# A nanobody on a DUF1934 domain: reading an interface one mutant at a time

## The target and its site

The target was a DUF1934 domain-containing protein from Bacillota, and the sequence used here may be only one domain of it. DUF stands for "domain of unknown function". The binder was a nanobody, a single antibody domain that usually meets its target through three loops, CDR1, CDR2 and CDR3. Both chains are numbered sequentially from their first residue, so the nanobody numbers do not follow an antibody scheme.

Target sequence: MTDVRDNIILYITGLHSTGADNDSVEMIHAGRYFSKNGRHYIKYQESLDDGVVTDNMIKISPGEVEIVRKGPVTTSMLFTIGEKNISYYDTPFGSLMMGIDTSDLCITESESEILVDISYAIEMNGSCATQSHVVIKVIDDEKD

Starting nanobody: EVQLVESGGGLVQAGGSLRLSCVASGISIRNHLLAWYRQPPGNERDWVATILEGAALYADSVKGRFTVSRDNAKNTLYLQMNSLEPEDTATYYCWDYSTKIWGQGTLVTVSS

Structures and changes in binding alike are a computational model's predictions; none of them was measured.

The site lay mostly on target strands, with loops at its edge. It offered greasy side chains (Met77, Leu96, Met98, Ile122, Met124), aromatic ones (Tyr89, Phe93, Tyr120) and acidic ones (Glu46, Asp50, Asp90). In the starting model, the binder's CDR1 reached Asp50, Glu46 and Arg69 on the target, CDR2 covered Met77 and Ile122, and CDR3 lay against Tyr89, Pro92 and Asp90. This design was the first baseline. Each mutant was compared with the baseline of its moment and replaced it only if it ranked higher.

## CDR1 and CDR2 against the strands

The first mutant was Gly26→Phe/Ala55→Thr, and it ranked far below the baseline. Binder Gly26, at the start of CDR1, had made a backbone hydrogen bond to target Asp50, while Ala55 in CDR2 had rested on target Ile122. The model found no dependable placement for the mutant, so its new contacts cannot be described. One possible reason is that bulky, greasy Phe suited the surroundings of acidic Asp50 poorly. The baseline stayed as it was.

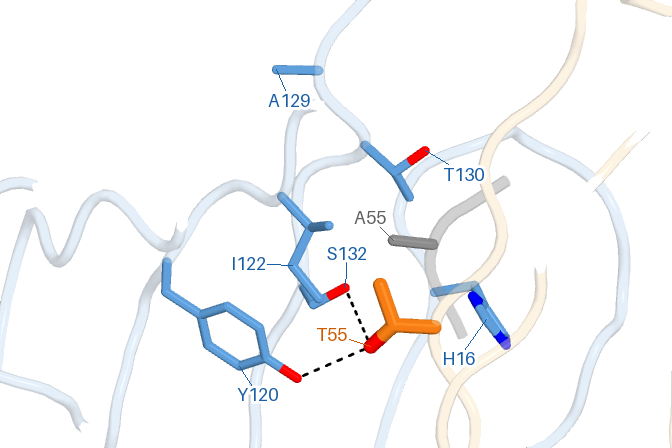
Ala55→Thr near target His16, Tyr120, Ile122 and Thr130, with the old side chain in gray, the new one in orange and the target's residues in blue. These views use one predicted model apiece and draw its polar contacts as dashes; the text counts only contacts that most of the models share.

Asn31→Gly/Gly54→Phe came next, with a large predicted loss. Asn31, in CDR1, had hydrogen-bonded through its side chain to target Arg69 and to the backbone of Ile67, and had also touched Met77. Gly54, in CDR2, had only grazed His16 and Ser132. Glycine has no side chain with which to replace the Asn contacts, which may have contributed. The mutant's own pose was too uncertain to show what Phe54 did, and the baseline was kept.

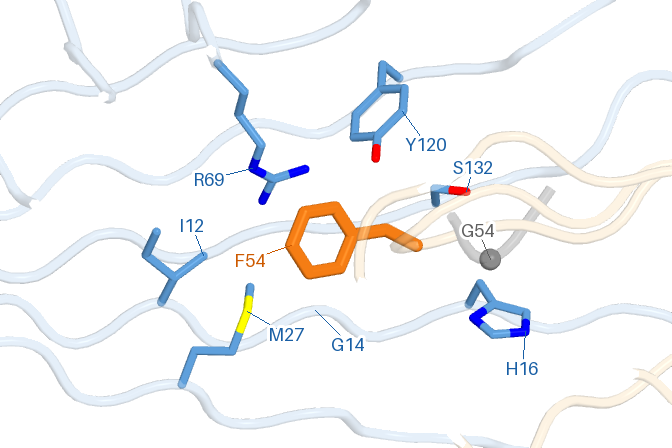
Gly54→Phe with target His16, Met27, Arg69, Tyr120 and Ser132.

In the mutant Asn31→Leu/Ala55→Leu, both positions received a larger greasy side chain. It was predicted to bind much more weakly than the baseline, which was retained. Leucine cannot hydrogen-bond through its side chain, so the polar link from Asn31 to target Arg69 could not have survived. At position 55, Leu was bulkier than the Ala that had fitted against Ile122. Either change could have done the harm, and with no trustworthy pose the two could not be separated.

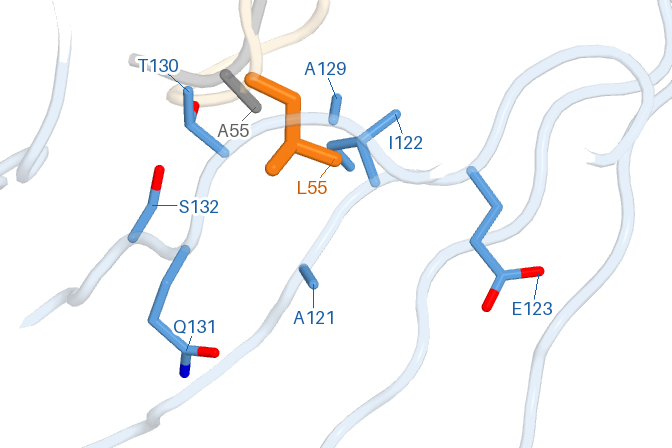
Ala55→Leu, laid onto the earlier design's pose, with target Ile122, Ala129, Thr130 and Ser132.

## The middle of CDR3

Tyr97→Gly/Ser98→Asn changed two neighbors in CDR3. This mutant scored above the baseline and replaced it, so Gly97 and Asn98 were carried forward. Tyr97 had lain against target Tyr89, Thr91 and Leu96, whereas Gly97 merely brushed Tyr89. Asn98 made only light contact with Val73, Thr75 and Tyr89. Elsewhere, binder Tyr37 gained contact with Pro92 and Glu53 with Ile122, but Asn31 lost its bond to the backbone of Ile67. Direct contacts at the mutated positions did not explain the gain; perhaps the smaller Gly let the rest of the binder settle better.

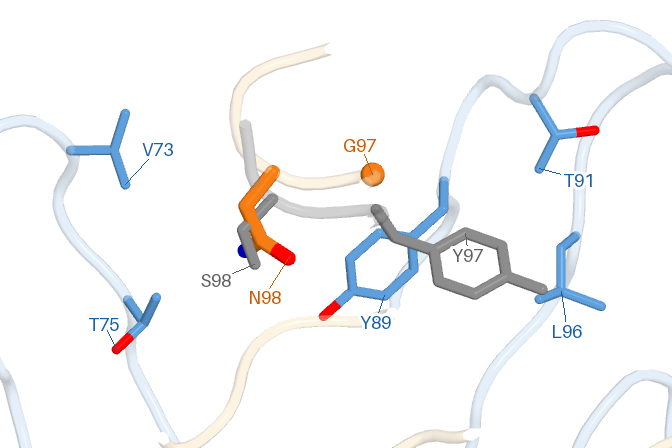
Tyr97→Gly and Ser98→Asn beside target Val73, Thr75, Tyr89, Thr91 and Leu96.

## The core of CDR1 and its CDR2 neighbors

Asn31→Gln/Leu33→Phe ranked far lower than the new baseline and was dropped. In that baseline, Asn31 touched target Met77, and Leu33, also in CDR1, sat against Tyr89 and Leu96. Gln keeps the amide of Asn but is longer, and Phe is larger and more rigid than Leu. A problem of size at one or both positions is therefore plausible, although the model gave no reliable pose to confirm it.

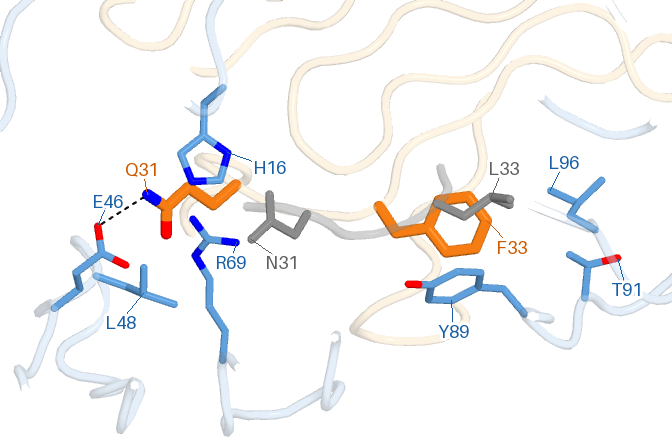
Asn31→Gln and Leu33→Phe with target Glu46, Arg69, Tyr89 and Leu96.

The mutant Leu33→Val/Glu53→Arg was also expected to lose a great deal of affinity, and the baseline did not change. Val is shorter than Leu and would have filled less of the space beside target Tyr89 and Leu96. At position 53, in CDR2, an acidic side chain that had rested on Met77 and Ile122 became a longer, basic one. The reversed charge may have mattered, but the binding mode was left unresolved and the blame cannot be divided.

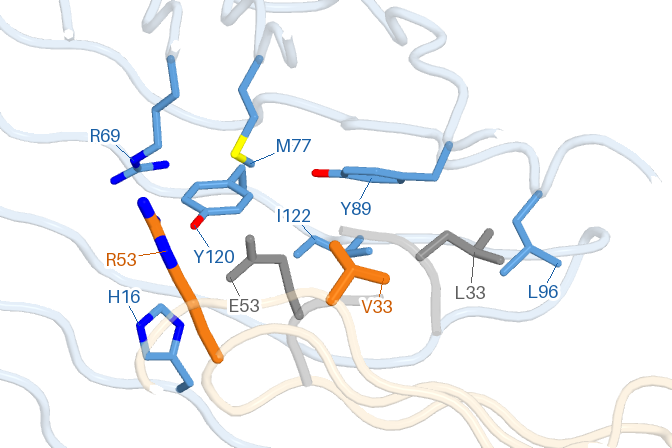
Leu33→Val and Glu53→Arg with target Arg69, Met77, Tyr89, Tyr120 and Ile122.

Ser28→Tyr/Ala55→Leu brought another large predicted loss, so neither mutation was kept. Ser28, a small CDR1 residue, had touched target Leu48, and Ala55 had again sat on Ile122. Both replacements were much larger, and crowding is a reasonable suspicion. No confident arrangement emerged to test it.

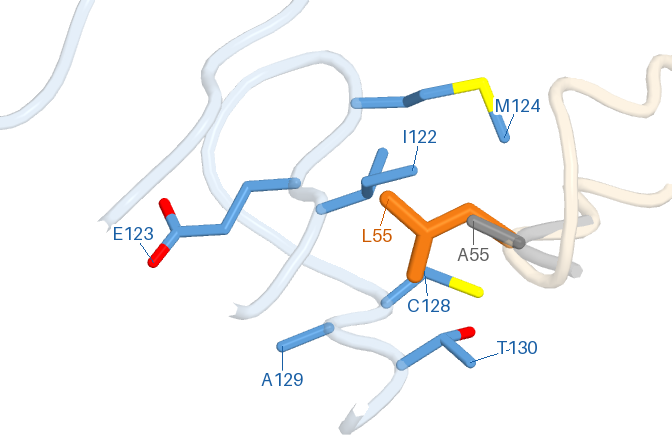
Ala55→Leu, laid onto the earlier design's pose, with target Ile122, Met124, Ala129 and Thr130.

## CDR3 again, with partners in CDR1 and CDR2

Ile29→Leu/Gly97→Tyr returned Tyr to position 97, and it scored far below the baseline. Ile29, in CDR1, had no steady target contact before or after the change. Tyr97 did recover its contacts with Tyr89, Thr91 and Leu96, but the binder shifted as a whole. Binder Tyr37 lost Pro92, Glu53 lost Ile122 and Trp95 lost Thr91. The bulk of Tyr97 may have forced this trade, though the Ile29 mutation was not tested apart from it. Gly97 stayed in the baseline.

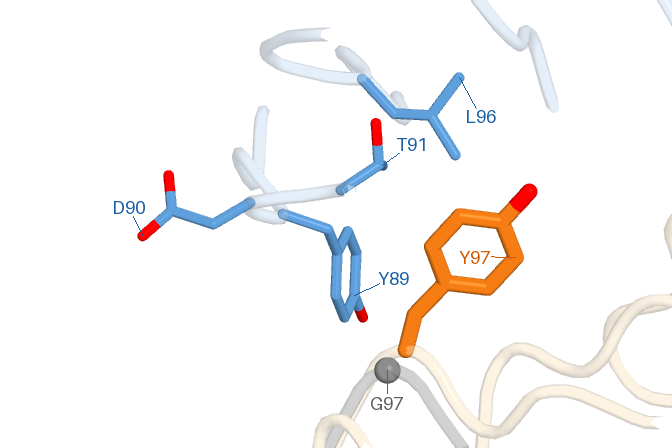
Gly97→Tyr with target Tyr89, Asp90, Thr91 and Leu96.

Glu53→Phe/Gly97→Tyr was predicted to bind far more weakly, leaving the baseline in place. Phe53 exchanged an acidic side chain for an aromatic one near target Met77 and Ile122. That might seem to suit a greasy patch, but it removed the charge and polarity of Glu. The pose was not dependable, and Tyr97 had changed at the same time, so the cause remained open.

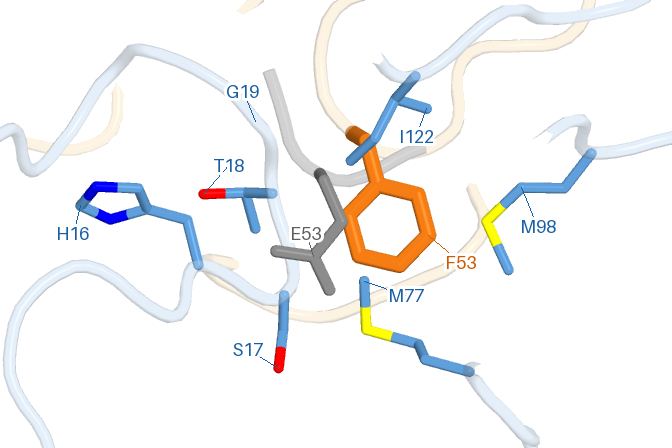
Glu53→Phe with target His16, Thr18, Met77, Met98 and Ile122.

Gly54→Ala/Thr99→Trp suffered a large drop in rank and was set aside. Gly54 had made a backbone hydrogen bond to target Thr130; Ala54 touched Thr18 instead. In CDR3, Thr99 had rested on Val73, while Trp99 spread over Val52 and Pro72. The binder moved, and although Glu53 gained contacts with His16 and Tyr120, the CDR1 contacts of Gly26 with Asp50 and of Ile27 with Pro72 were lost. The much larger Trp probably helped to displace the loops.

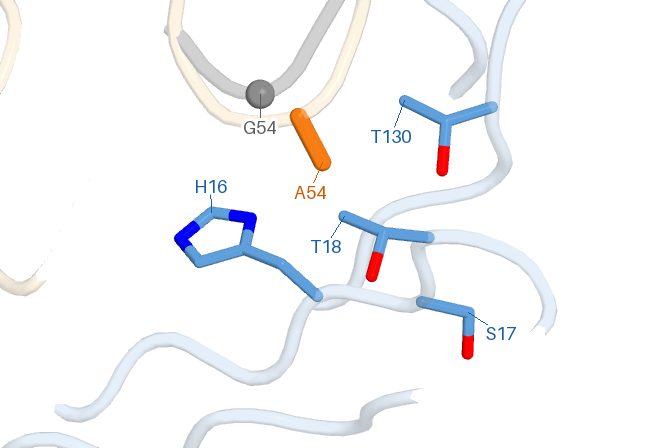
Gly54→Ala with target His16, Ser17, Thr18 and Thr130.

## CDR1 and CDR2 at the edges of the patch

Leu33→Trp/Leu57→Val was expected to reduce affinity sharply, and the baseline stood. Leu33 had contacted target Tyr89 and Leu96; Leu57, in CDR2, had contacted Met124 and Cys128. One position became much bulkier and the other smaller, so a poorer fit to the greasy surface is likely. Without a credible pose, it was unclear which change weighed more.

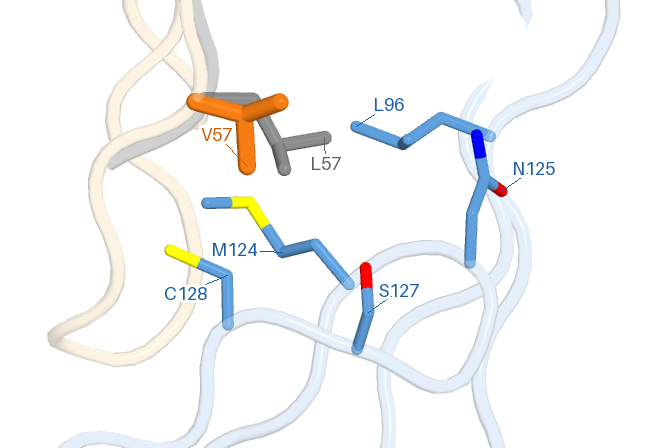
Leu57→Val, laid onto the earlier design's pose, with target Leu96, Met124, Ser127 and Cys128.

Arg30→Gln/Ala55→Gly also ranked far below the baseline and was not adopted. Arg30, in CDR1, had formed a salt bridge with target Glu46 despite lying close to the like-charged Arg69. Gln30 could offer Glu46 only a hydrogen bond. Gly55 lost the contact with Ile122 and scarcely met Ser17. The binder shifted, and Gly26 lost its bond to Asp50. Loss of the positive charge opposite Glu46 is a plausible contributor, alongside the trimmed side chain at 55.

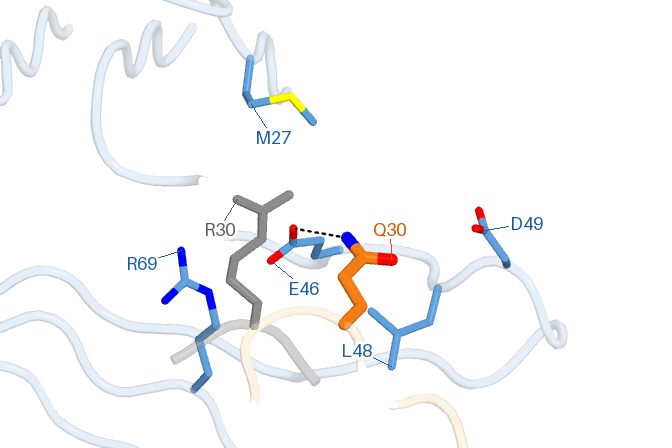
Arg30→Gln with target Met27, Glu46, Leu48 and Arg69.

Gly26→Phe/Gly97→Ile produced a large predicted loss, and both glycines remained. Phe26 preserved the backbone hydrogen bond to target Asp50 and added contact with Val52, while Ile97 settled on Tyr89. Binder Tyr37 lost Pro92 and Glu53 lost Ile122, yet Leu57 and Arg45 gained contacts. This balance did not account for so large a fall. Exposing greasy bulk at either position may have been unfavorable.

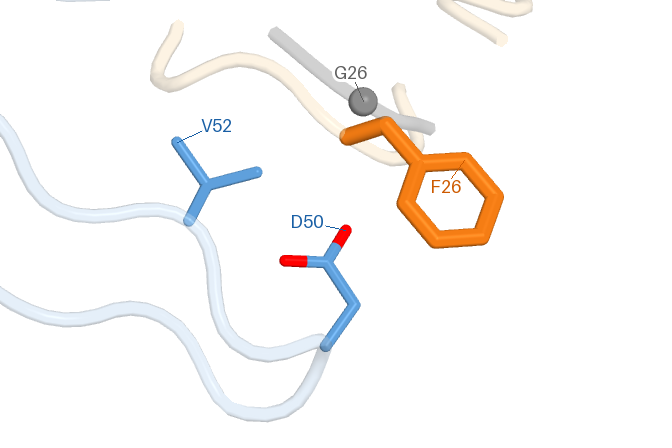
Gly26→Phe with target Asp50 and Val52.

Gly26→His/Gly54→Gln ranked higher than the baseline, and both mutations were carried forward. His26 kept the backbone hydrogen bond to target Asp50. Gln54 gave up the backbone bond to Thr130 but laid its side chain against His16, and neighboring Glu53 gained a hydrogen bond and packing with Tyr120. Two polar side chains may have suited this mixed, partly charged rim. The pair was tested together, so neither can claim the gain alone.

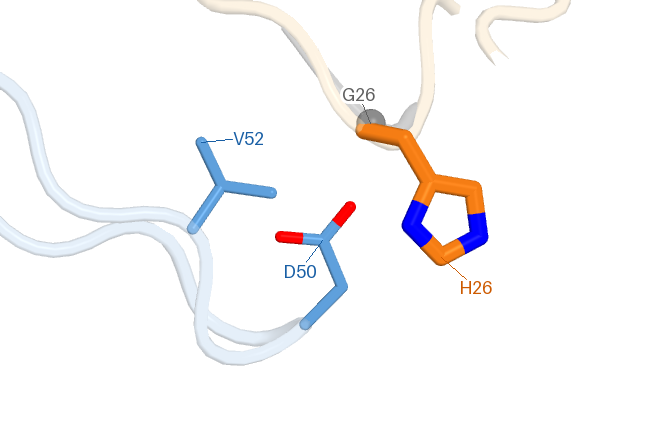
Gly26→His with target Asp50 and Val52.

## The greasy center and the acidic rim

Leu33→Met/Leu52→Phe was predicted to bind more tightly than the baseline and took its place. Met33 touched target Tyr89 and Leu96, where Leu33 had most recently held only Tyr89. In CDR2, Leu52 had contacted Met98; Phe52 reached Met77, Met98 and Ile122. Binder Lys100 also formed a salt bridge with Asp90. Wider greasy contact offers a sensible explanation, shared between the two mutations.

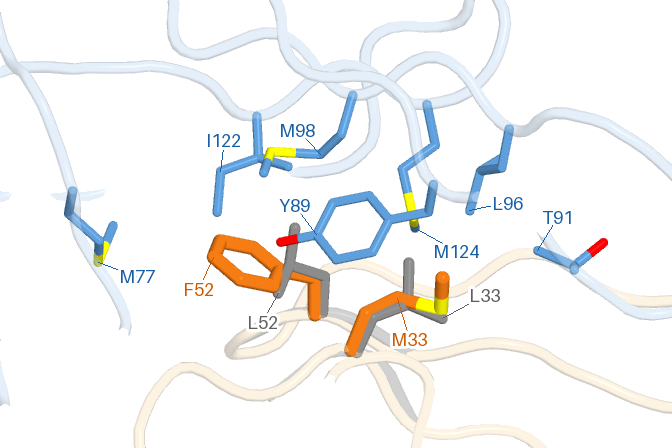
Leu33→Met and Leu52→Phe with target Met77, Tyr89, Leu96, Met98 and Ile122.

His26→Gly/Lys100→Gln scored far below this baseline, so His26 and Lys100 were kept. Gly26 bonded through its backbone to the backbone of Asp49 rather than to Asp50. Gln100, in CDR3, rested on Val73 and no longer paired with Asp90. The binder shifted, and Arg30 lost its salt bridge with Glu46. Removing the positive charge opposite Asp90 may have hurt, but His26 had changed too.

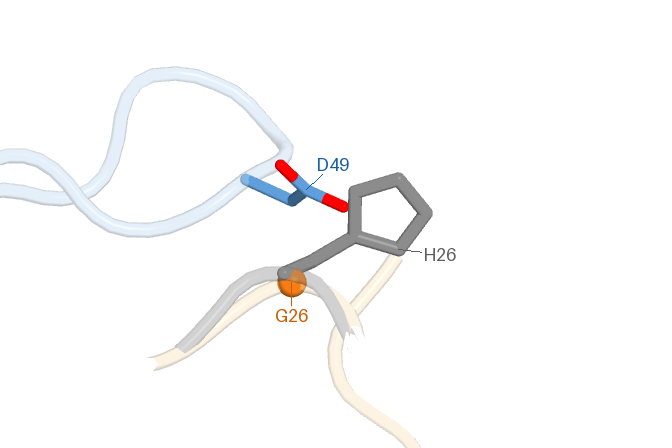
His26→Gly, with the old binder laid onto the new pose, beside target Asp49.

Gly97→Glu/Asn98→Tyr ranked about level with the baseline, which was therefore left unchanged. Glu97 lay on target Tyr89 and Thr91, and Tyr98 packed on Thr75 and Tyr89 and hydrogen-bonded to Tyr89. In exchange, Trp95 lost Thr91 and Lys100 lost its salt bridge with Asp90. These gains and losses may roughly have cancelled.

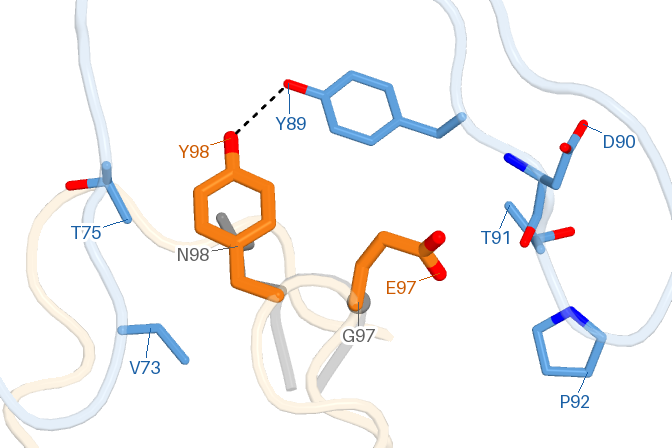
Gly97→Glu and Asn98→Tyr with target Thr75, Tyr89, Asp90 and Thr91.

The best design overall was thus the baseline carrying His26, Met33, Phe52, Gln54, Gly97 and Asn98. It ranked far above the starting nanobody, and its modelled interface was confident.

Final nanobody: EVQLVESGGGLVQAGGSLRLSCVASHISIRNHMLAWYRQPPGNERDWVATIFEQAALYADSVKGRFTVSRDNAKNTLYLQMNSLEPEDTATYYCWDGNTKIWGQGTLVTVSS

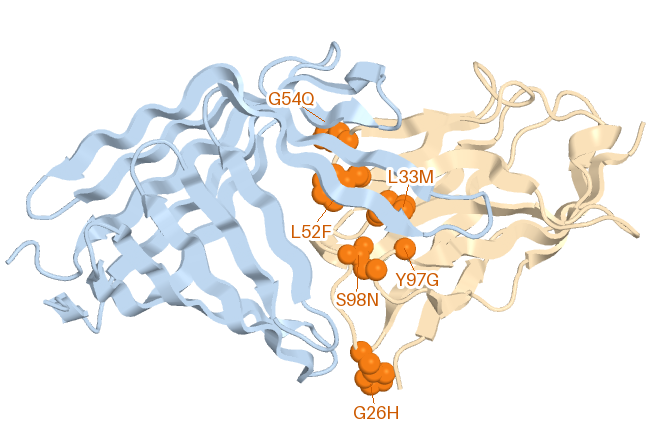
The whole final complex, with the target in pale blue, the binder in pale orange and the side chains that differ from the start as orange spheres.

## What this target wants from a binder

The predictions favored a greasy center framed by polar and charged contacts. At the center, binder position 33 seemed to want a flexible, medium-sized greasy side chain facing target Tyr89 and Leu96: Met appeared in a better-ranked mutant, while Val, Phe and Trp appeared in much poorer ones. Phe at 52 spread over Met77, Met98 and Ile122, though its benefit was never separated from that of Met33. Position 55 apparently suited small Ala against Ile122, since mutants with Gly, Thr or Leu there all fell far behind.

Around this center, the predictions favored keeping Asn31, Arg30 facing Glu46, and Glu53 near Met77 and Tyr120. Lys100 facing Asp90 also looked useful, but its salt bridge was lost in one mutant that held its rank. His26 and Gln54 arrived together and were favored as a pair; Phe at either position accompanied large losses.

In CDR3, Gly97 with Asn98 did better than the original Tyr and Ser, and Glu97 with Tyr98 did about as well. Mutants that put Tyr or Ile at 97 beside Asn98 ranked far lower, always with a second mutation present. The broader lesson is that a new contact helped little when the rest of the binder had to give up its own. The predictions therefore advise against bulk at 26, 55 and 99, and against giving up the charges at 30, 53 and 100. Because every mutant changed two positions, these remain leads to test singly.